# Designing a minibinder for MraZ

The target is the transcriptional regulator MraZ from Actinomycetota.

Target sequence: MPSGPPPDAWQRQPTKADDRKARARKVFVGVYDRSIDDNGRLALPSSFRVDLGDRCYATLDPQGCVTLRTAAVFESEAAEVIEAVKREEAAPGVRRSLATNTTAVAVDKQGRLTLDEKAREFAGLVGAGTAMIVGNLNTIELWRPSRYETVATEDDYEVAPRVWRDE

Starting binder sequence: MSYTVEELERILNDLERDLAPFGDARAEERIDIIRVQIYYLSMFEEPPPELVKKIVGQQAKLDSFLVRMIERARRQ

Predicted complex (target, then binder):
């Protein structure tokens, strides 16, 4: 809302644009353990499946996980990256990385998706085993459980990082 | 001073070698994560500085852990 919200838009009759934006916002919460098979197939929790739709985007994440986005979220993020690179607020490599490290993924009627071999190798999910499916509000993250525990612990207790002193 | 991917790999390999005798499962998992991050970084022609900084910071924490493990072993 460019001019600030009207007093009663928050509780009563949102505009059509507000209603569309609210319905486009999907919130993924919770942590689930799911089996992943030798072919990289895993089933999403039913609530995640409904909100994610029948097509999503899987991106290799520098944390060491795979991040799933709805088509709407991915398209919005991609548009922002394109503009940031044009304005020299982000390096061209960021756009290239997003494009080359993202795969469109189908979700079947049973809520199953398949991670390709590159994604499984990157995320440490090669072979049959357990994957953690983590809601991250507007995204879903797919993790090797031991890696997730390590990353979460570091994030919770991270003090300001020491800068390497090469001066 | 920035680091190249090759320099980051060498630092990690040295840490892995020096930490191996301690057999610490948490340190081994951190090395795995950092190796994946370096692989991700190697996909760029010009590695993003913020990702390099993150990797360097994680290696510094692992180095500090190594120093503590060596000091602890000397006291025994």
């Amino acid at each position: 809302m460019p001019s600030g919200p009207p007093p009663d838009a928050w509780q009563r009759q949102p505009t059509k644009a507000d209603d569309r934006k609210a319905r486009a916002r999907k919130v993924f919460v919770g942590v689930y353990d799911r089996s992943i098979d030798d072919n990289g197939r895993l089933a999403l929790p039913s609530s995640f499946r409904v909100d994610l739709g029948d097509r999503c985007y899987a991106t290799l994440d520098p944390q060491g996980c795979v991040t799933l986005r709805t088509a709407a979220v991915f398209e919005s993020e991609a548009a922002e990256v394109i503009e940031a690179v044009k304005r020299e607020e982000a390096a061209p490599g960021v756009r290239r990385s997003l494009a080359t490290n993202t795969t469109a993924v189908a979700v079947d009627k049973q809520g199953r998706l398949t991670l390709d071999e590159k994604a499984r190798e990157f995320a440490g999910l090669v072979g049959a085993g357990t994957a953690m499916i983590v809601g991250n509000l507007n995204t879903i993250e797919l993790w090797r459980p031991s890696r997730y525990e390590t990353v979460a612990t570091e994030d919770d207790y991270e003090v300001a990082p020491r800068v390497w002193r090469d001066e | 001073m920035s680091y190249t991917v090759e320099e980051l790999e060498r630092i990690l390999n040295d840490l892995e070698r020096d930490l191996a005798p301690f057999g610490d499962a948490r340190a081994e998992e951190r090395i795995d994560i950092i190796r994946v991050q370096i692989y991700y970084l190697s996909m760029f022609e010009e590695p993003p500085p913020e990702l390099v900084k993150k990797i360097v910071g994680q290696q510094a924490k692992l180095d500090s852990f190594l120093v503590r493990m060596i000091e602890r072993a000397r006291r025994q």

All structures and binding effects here are computational predictions, with no experimental measurements behind them.

## 1. Valine to glycine at position 36

What does V36G do to predicted affinity for the target?

Prediction: It lowers it sharply. Val36, in the binder's second helix, packs against the target's Phe122, while the glycine variant cannot be placed confidently. Glycine removes that nonpolar contact and may also loosen the helix. The starting sequence remains the working design.

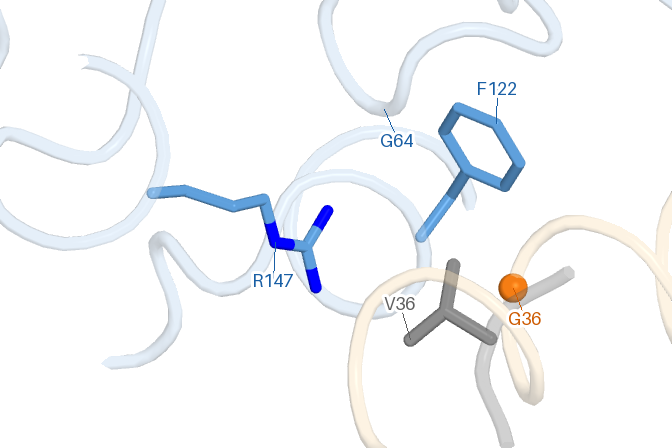
V36G beside the target's Gly64, Phe122 and Arg147, with the old side chain gray, the new one orange and target residues blue. Throughout, dashed lines are the polar contacts of just the one model drawn; the text follows the consensus of the predictions, so the two can differ.

## 2. Tyrosine to phenylalanine at position 40

How does predicted affinity change with Y40F?

Prediction: It holds about steady. Tyr40, also in helix 2, rests on the target's Pro62 and Phe122 and hydrogen-bonds to Ser97. Phenylalanine gives up that bond but keeps the packing and adds the target's Leu60, suggesting that the ring matters more than the hydroxyl. The working design keeps tyrosine.

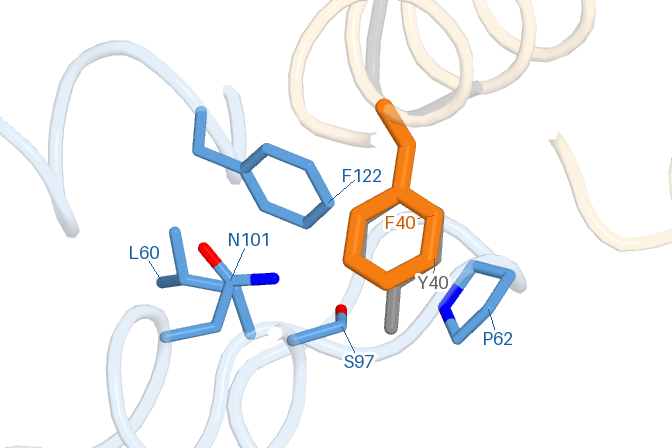
Y40F with the target's Leu60, Pro62, Ser97 and Phe122.

## 3. Positions 29 and 33

Is the binder expected to bind better with E29Q and I33R?

Prediction: No, far worse. In helix 2, Glu29 forms a salt bridge with the target's Arg144 and hydrogen-bonds to Ser146 and the Arg147 backbone. Ile33 packs against the target's Arg147 and Thr150. No reliable binding arrangement emerges with both replaced, and this variant cannot say which is responsible. Both are dropped.

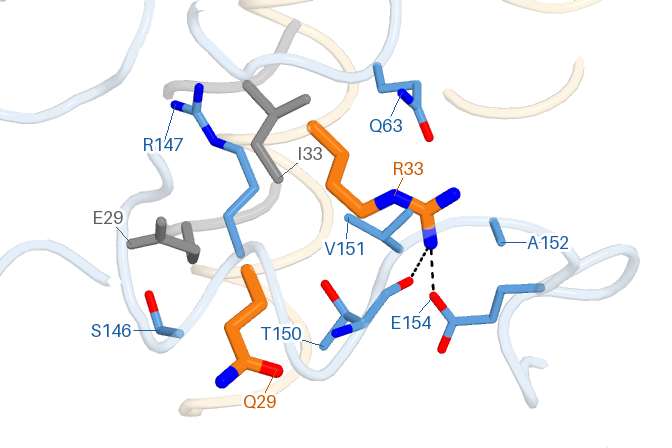
E29Q and I33R near the target's Ser146, Arg147 and Thr150.

## 4. Valine to isoleucine at position 52

What is the expected affinity change for V52I?

Prediction: None to speak of. At this site in helix 3, neither side chain makes lasting contact with the target. The binder shifts, and its Lys61 loses a salt bridge to the target's Glu158 at little apparent cost. Valine stays.

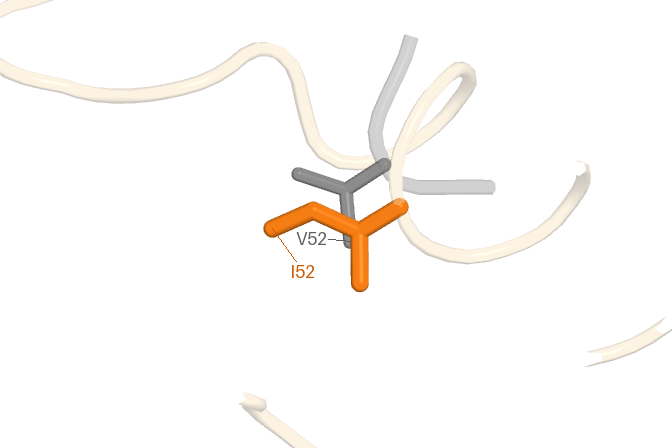
V52I, with no target residue close enough to draw.

## 5. Positions 30 and 33

What do R30N and I33F do to predicted affinity?

Prediction: They lower it greatly. The binder's Arg30 pairs with the target's Glu154, and Ile33 lies against Arg147 and Thr150. The variant's position on the target is uncertain. Short, neutral asparagine cannot form a salt bridge, and phenylalanine may be too bulky, so either could contribute. Neither is kept.

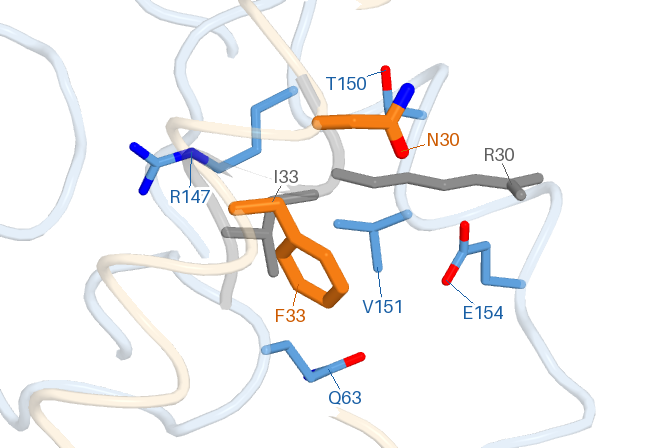
R30N and I33F near the target's Arg147, Thr150 and Glu154.

## 6. Glutamine to leucine at position 37

How does predicted affinity respond to Q37L?

Prediction: It falls. Gln37, in helix 2, hydrogen-bonds to the backbone of the target's Pro62, whereas leucine can only pack there. The binder moves, gaining a salt bridge to the target's Asp156 but losing contacts with Gly93, Ser97 and Glu158. The glutamine may help hold the helix in position, and it stays.

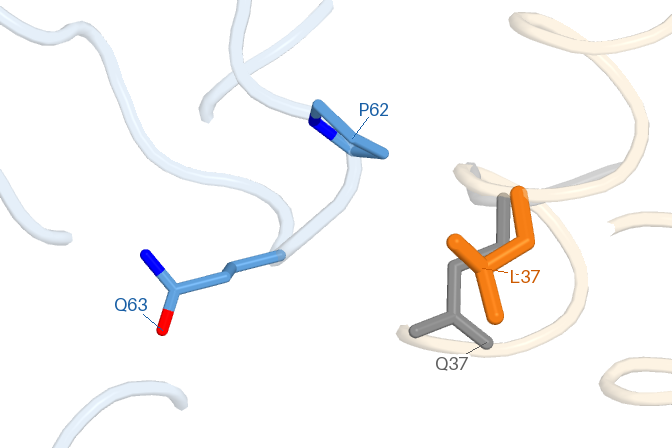
Q37L beside the target's Pro62 and Gln63.

## 7. Positions 29 and 60

Is binding predicted to improve with E29H and A60M?

Prediction: Yes, greatly. Of Glu29's contacts, histidine retains only the packing against the target's Ser146. Position 60, in helix 3, has no persistent target contact before or after. The binder shifts so that its Asp32 and Val36 pack on the target's Arg147, while its Met43 leaves Asn101.

The new packing may outweigh the lost polar bonds, though this variant cannot divide the credit between replacements. Both enter the working design.

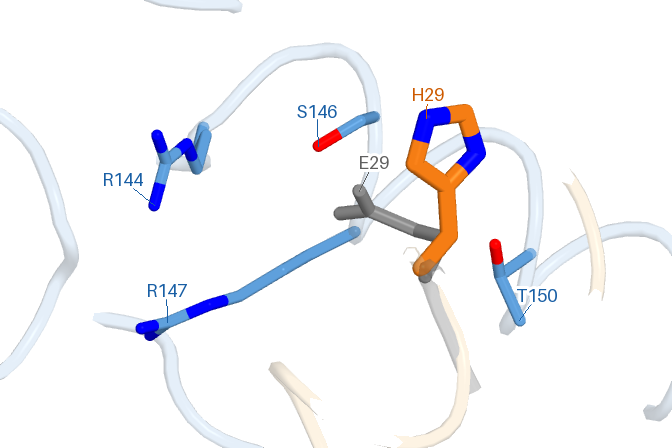
E29H with the target's Arg144, Ser146, Arg147 and Thr150.

## 8. Positions 30 and 72

What affinity change is expected from R30M and R72M?

Prediction: A decrease. Met30 trades arginine's salt bridge to the target's Glu154 for packing on Thr150 and Tyr157. In helix 3, Arg72 only grazes the target's Asp166, and Met72 has no lasting contact. The binder shifts, bringing its Arg26 and Phe65 against the target's Tyr157 too. Losing positive charge near acidic residues may cost more than this packing returns. Both arginines stay.

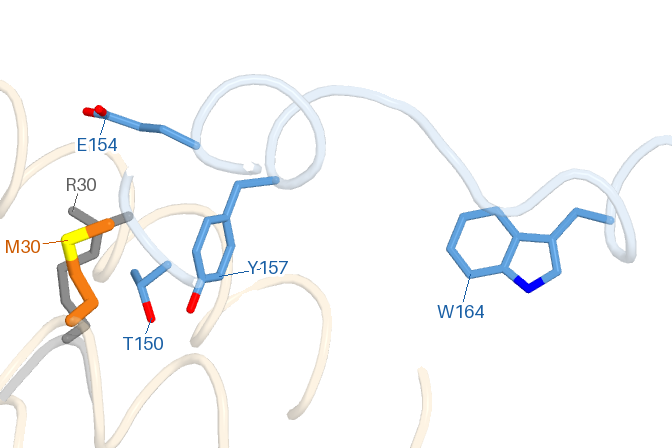
R30M near the target's Thr150, Glu154 and Tyr157.

## 9. Histidine to glutamate at position 29

What does H29E do to predicted affinity?

Prediction: It lowers it sharply. Glutamate recovers its salt bridge to the target's Arg144 and its hydrogen bonds, but the binder's Asp32 and Val36 stop packing on Arg147. Met60 is still present, which points to histidine as the main source of the gain in variant 7. His29 stays.

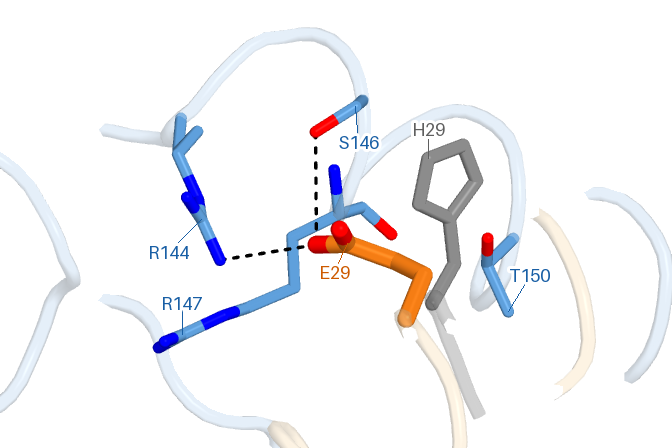
H29E beside the target's Arg144, Ser146 and Arg147.

## 10. Positions 29 and 68

How does predicted affinity change with H29E and R68E?

Prediction: It falls a long way. Glu29 again bridges to the target's Arg144, and the same packing on Arg147 disappears. In helix 3, Arg68 brushes the target's Asp166, while Glu68 makes no steady contact. H29E alone gives a large predicted loss, so the effect of R68E is unclear. Neither is adopted.

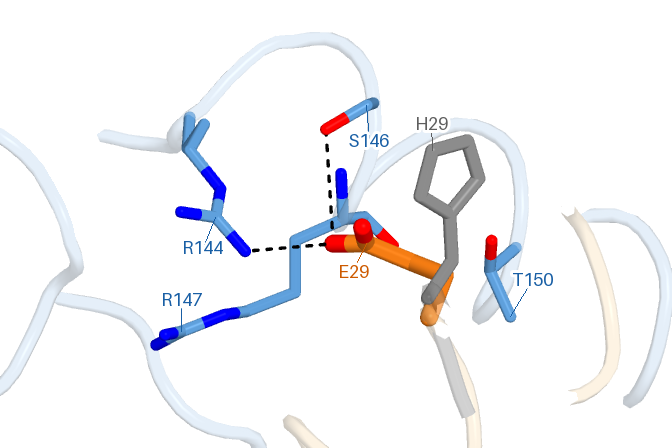
H29E with the target's Arg144, Ser146, Arg147 and Thr150.

## 11. Phenylalanine to serine at position 44

Is the binder expected to bind better with F44S?

Prediction: Yes, better. Phe44, in the loop after helix 2, packs on the target's Ser97, while serine only skims Ser97 and Asn101. The binder's Tyr40 loses its hydrogen bond to Ser97, but its Glu45 gains a salt bridge with the target's Arg96. A smaller side chain may let the loop settle where that pair can form. F44S joins the working design.

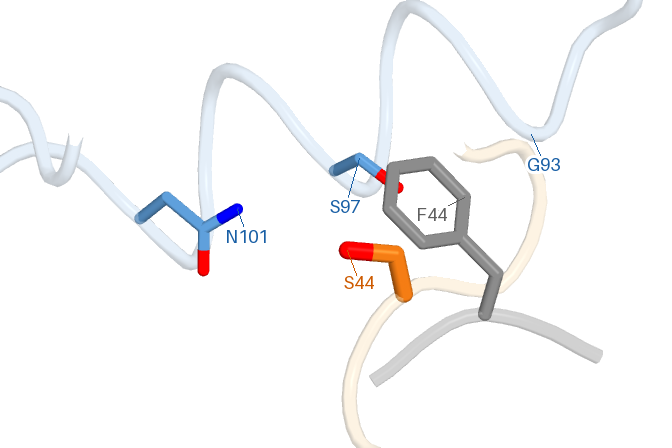
F44S near the target's Gly93, Ser97 and Asn101.

## 12. Positions 33 and 71

What is the expected affinity change for I33R with E71L?

Prediction: A large decrease. Ile33 packs on the target's Arg147 and Thr150, whereas Glu71, in helix 3, has no regular partner on the target. No dependable model of the complex results. Position 33 is the likelier cause, though the pair does not isolate it. Both are discarded.

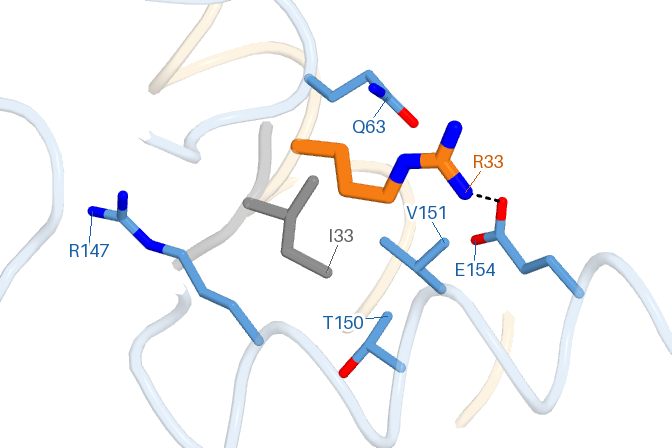
I33R near the target's Arg147, Thr150 and Val151.

## 13. Positions 25 and 33

What do A25E and I33R do to predicted affinity?

Prediction: They lower it steeply. Ala25, in helix 2, has no stable target contact to lose, unlike Ile33. The binder's placement is again uncertain, and suspicion grows around the shared arginine replacement. The working design is unchanged.

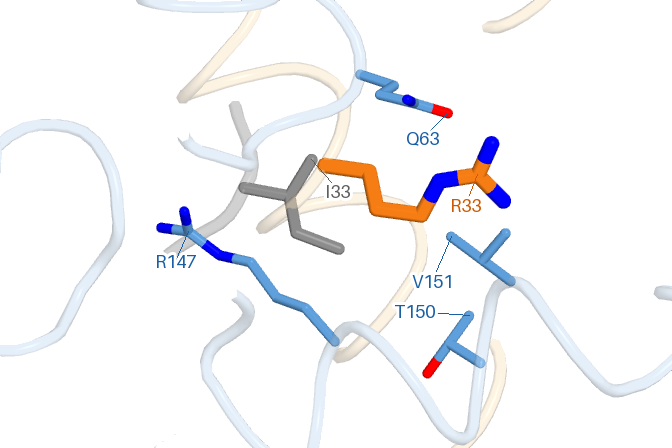
I33R beside the target's Gln63, Arg147 and Thr150.

## 14. Isoleucine to arginine at position 33

How does predicted affinity change with I33R alone?

Prediction: It drops sharply. This replacement is enough to leave the binder without a convincing fit. Isoleucine offers a compact nonpolar surface to the target's Arg147 and Thr150, while arginine would bring extra length and a positive charge next to another arginine. Both replacements tried here are larger than isoleucine, so crowding is a plausible common factor. Ile33 stays.

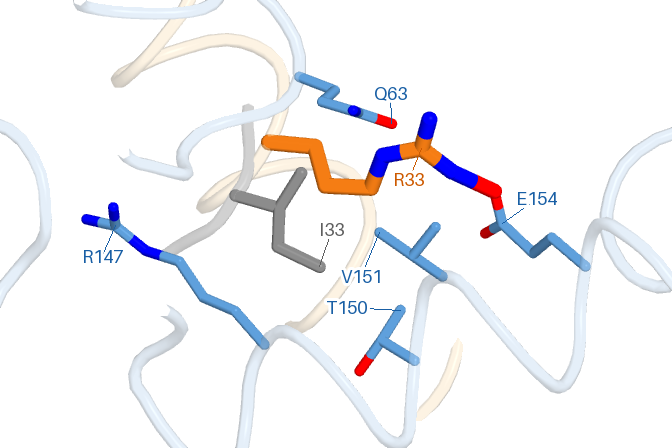
I33R with the target's Arg147, Thr150, Val151 and Glu154.

## 15. Histidine to glutamine at position 29

Is binding predicted to be better with H29Q?

Prediction: No, worse. Glutamine keeps histidine's packing on the target's Ser146 and adds a hydrogen bond to Thr150, while the binder's Val36 picks up the target's Gly64. These contacts do not explain the loss. Simply avoiding a negative charge seems insufficient, so histidine's ring shape may matter. It is retained.

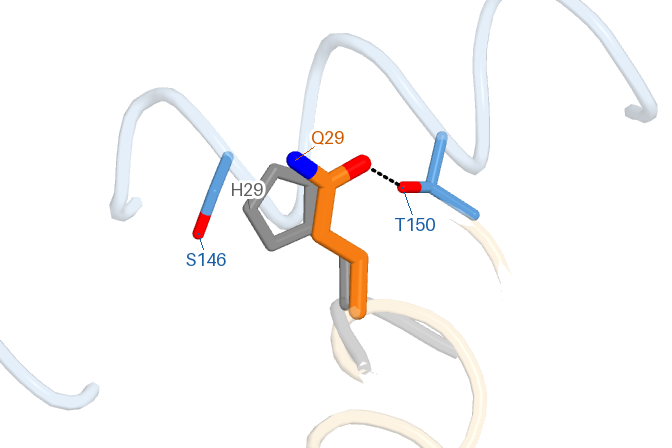
H29Q beside the target's Ser146 and Thr150.

## 16. Valine to glycine in the current working design

What affinity change is expected from V36G now?

Prediction: A large decrease. Val36 now packs on the target's Arg147 as well as Phe122, and glycine again leaves the complex poorly defined. The replacements adopted since variant 1 do not appear to make this side chain dispensable, so it stays.

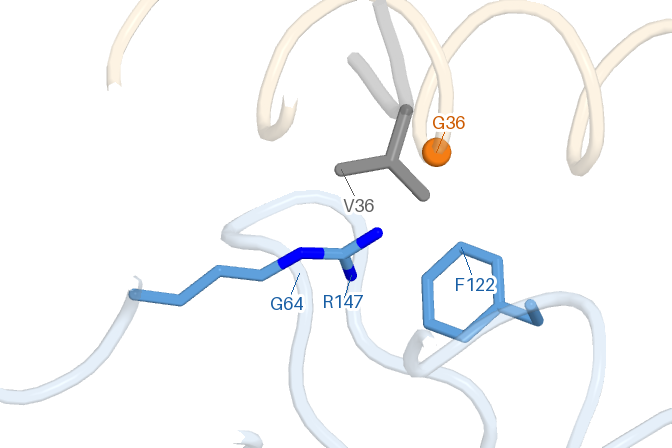
V36G with the target's Gly64, Phe122 and Arg147.

## 17. Positions 33 and 36

What do I33R and V36G together do to predicted affinity?

Prediction: They lower it greatly. Ile33 and Val36 sit about a helical turn apart, forming a nonpolar patch against the target's Phe122, Arg147 and Thr150. As with each replacement alone, no trustworthy arrangement is found. Neither is kept.

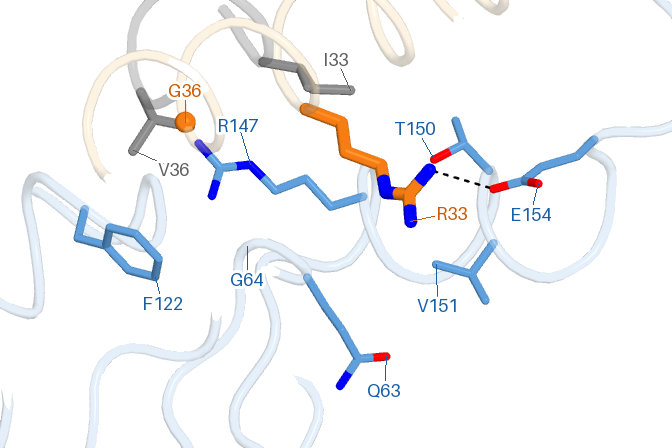
I33R and V36G near the target's Phe122, Arg147 and Thr150.

## 18. Histidine to glutamate alongside Ser44

How does predicted affinity respond to H29E in this background?

Prediction: It falls. Where histidine only packs on the target's Ser146, glutamate also bridges to Arg144 and hydrogen-bonds to Ser146 and the Arg147 backbone. Yet the binder's Asp32 again loses its packing on Arg147, which may contribute to the decline. Histidine stays.

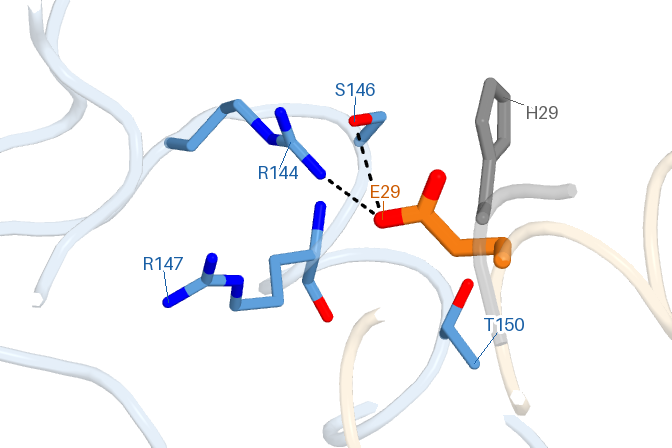
H29E among the target's Arg144, Ser146, Arg147 and Thr150.

## What the predictions favor for MraZ

The best design is variant 11, carrying E29H, F44S and A60M. It has a confidently modelled interface and is predicted to bind far better than the starting design.

Final binder sequence: MSYTVEELERILNDLERDLAPFGDARAEHRIDIIRVQIYYLSMSEEPPPELVKKIVGQQMKLDSFLVRMIERARRQ

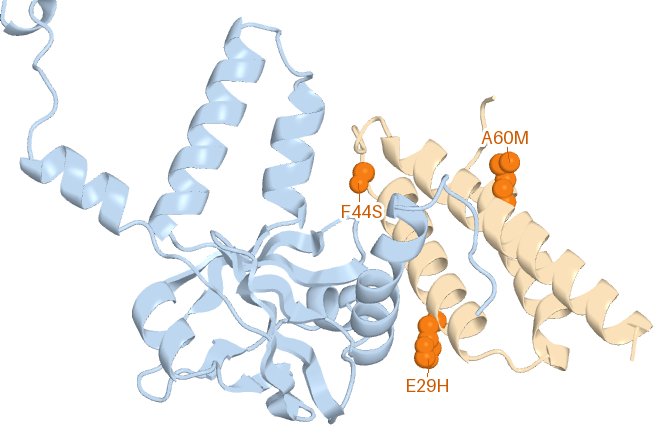
The final complex, with the target pale blue, the binder pale orange and side chains that differ from the start as orange spheres.

Helix 2 carries most of the interface. The predictions favor compact nonpolar side chains at Ile33 and Val36, against the target's Phe122, Arg147 and Thr150. The binder's Asp32, never varied, supplies a negative charge for the target's Arg144 and Arg147. At position 29, histidine beats glutamate and glutamine despite making fewer polar bonds.

Farther along, the binder's Tyr39, Tyr40 and Met43 gather around the target's Phe122, and either tyrosine or phenylalanine serves at 40. Glutamine is preferred to leucine at 37, although its backbone hydrogen bond does not appear in the final model. In the loop, small, polar Ser44 is favored, with neighboring Glu45 pairing with the target's Arg96. The binder's Pro48 and Leu51 pack on the target's Pro62, while Met60 has no demonstrated role.

Above all, the predictions argue against arginine at 33, glycine at 36 and glutamate at 29. They also favor keeping Arg30, though it was only ever replaced alongside another residue.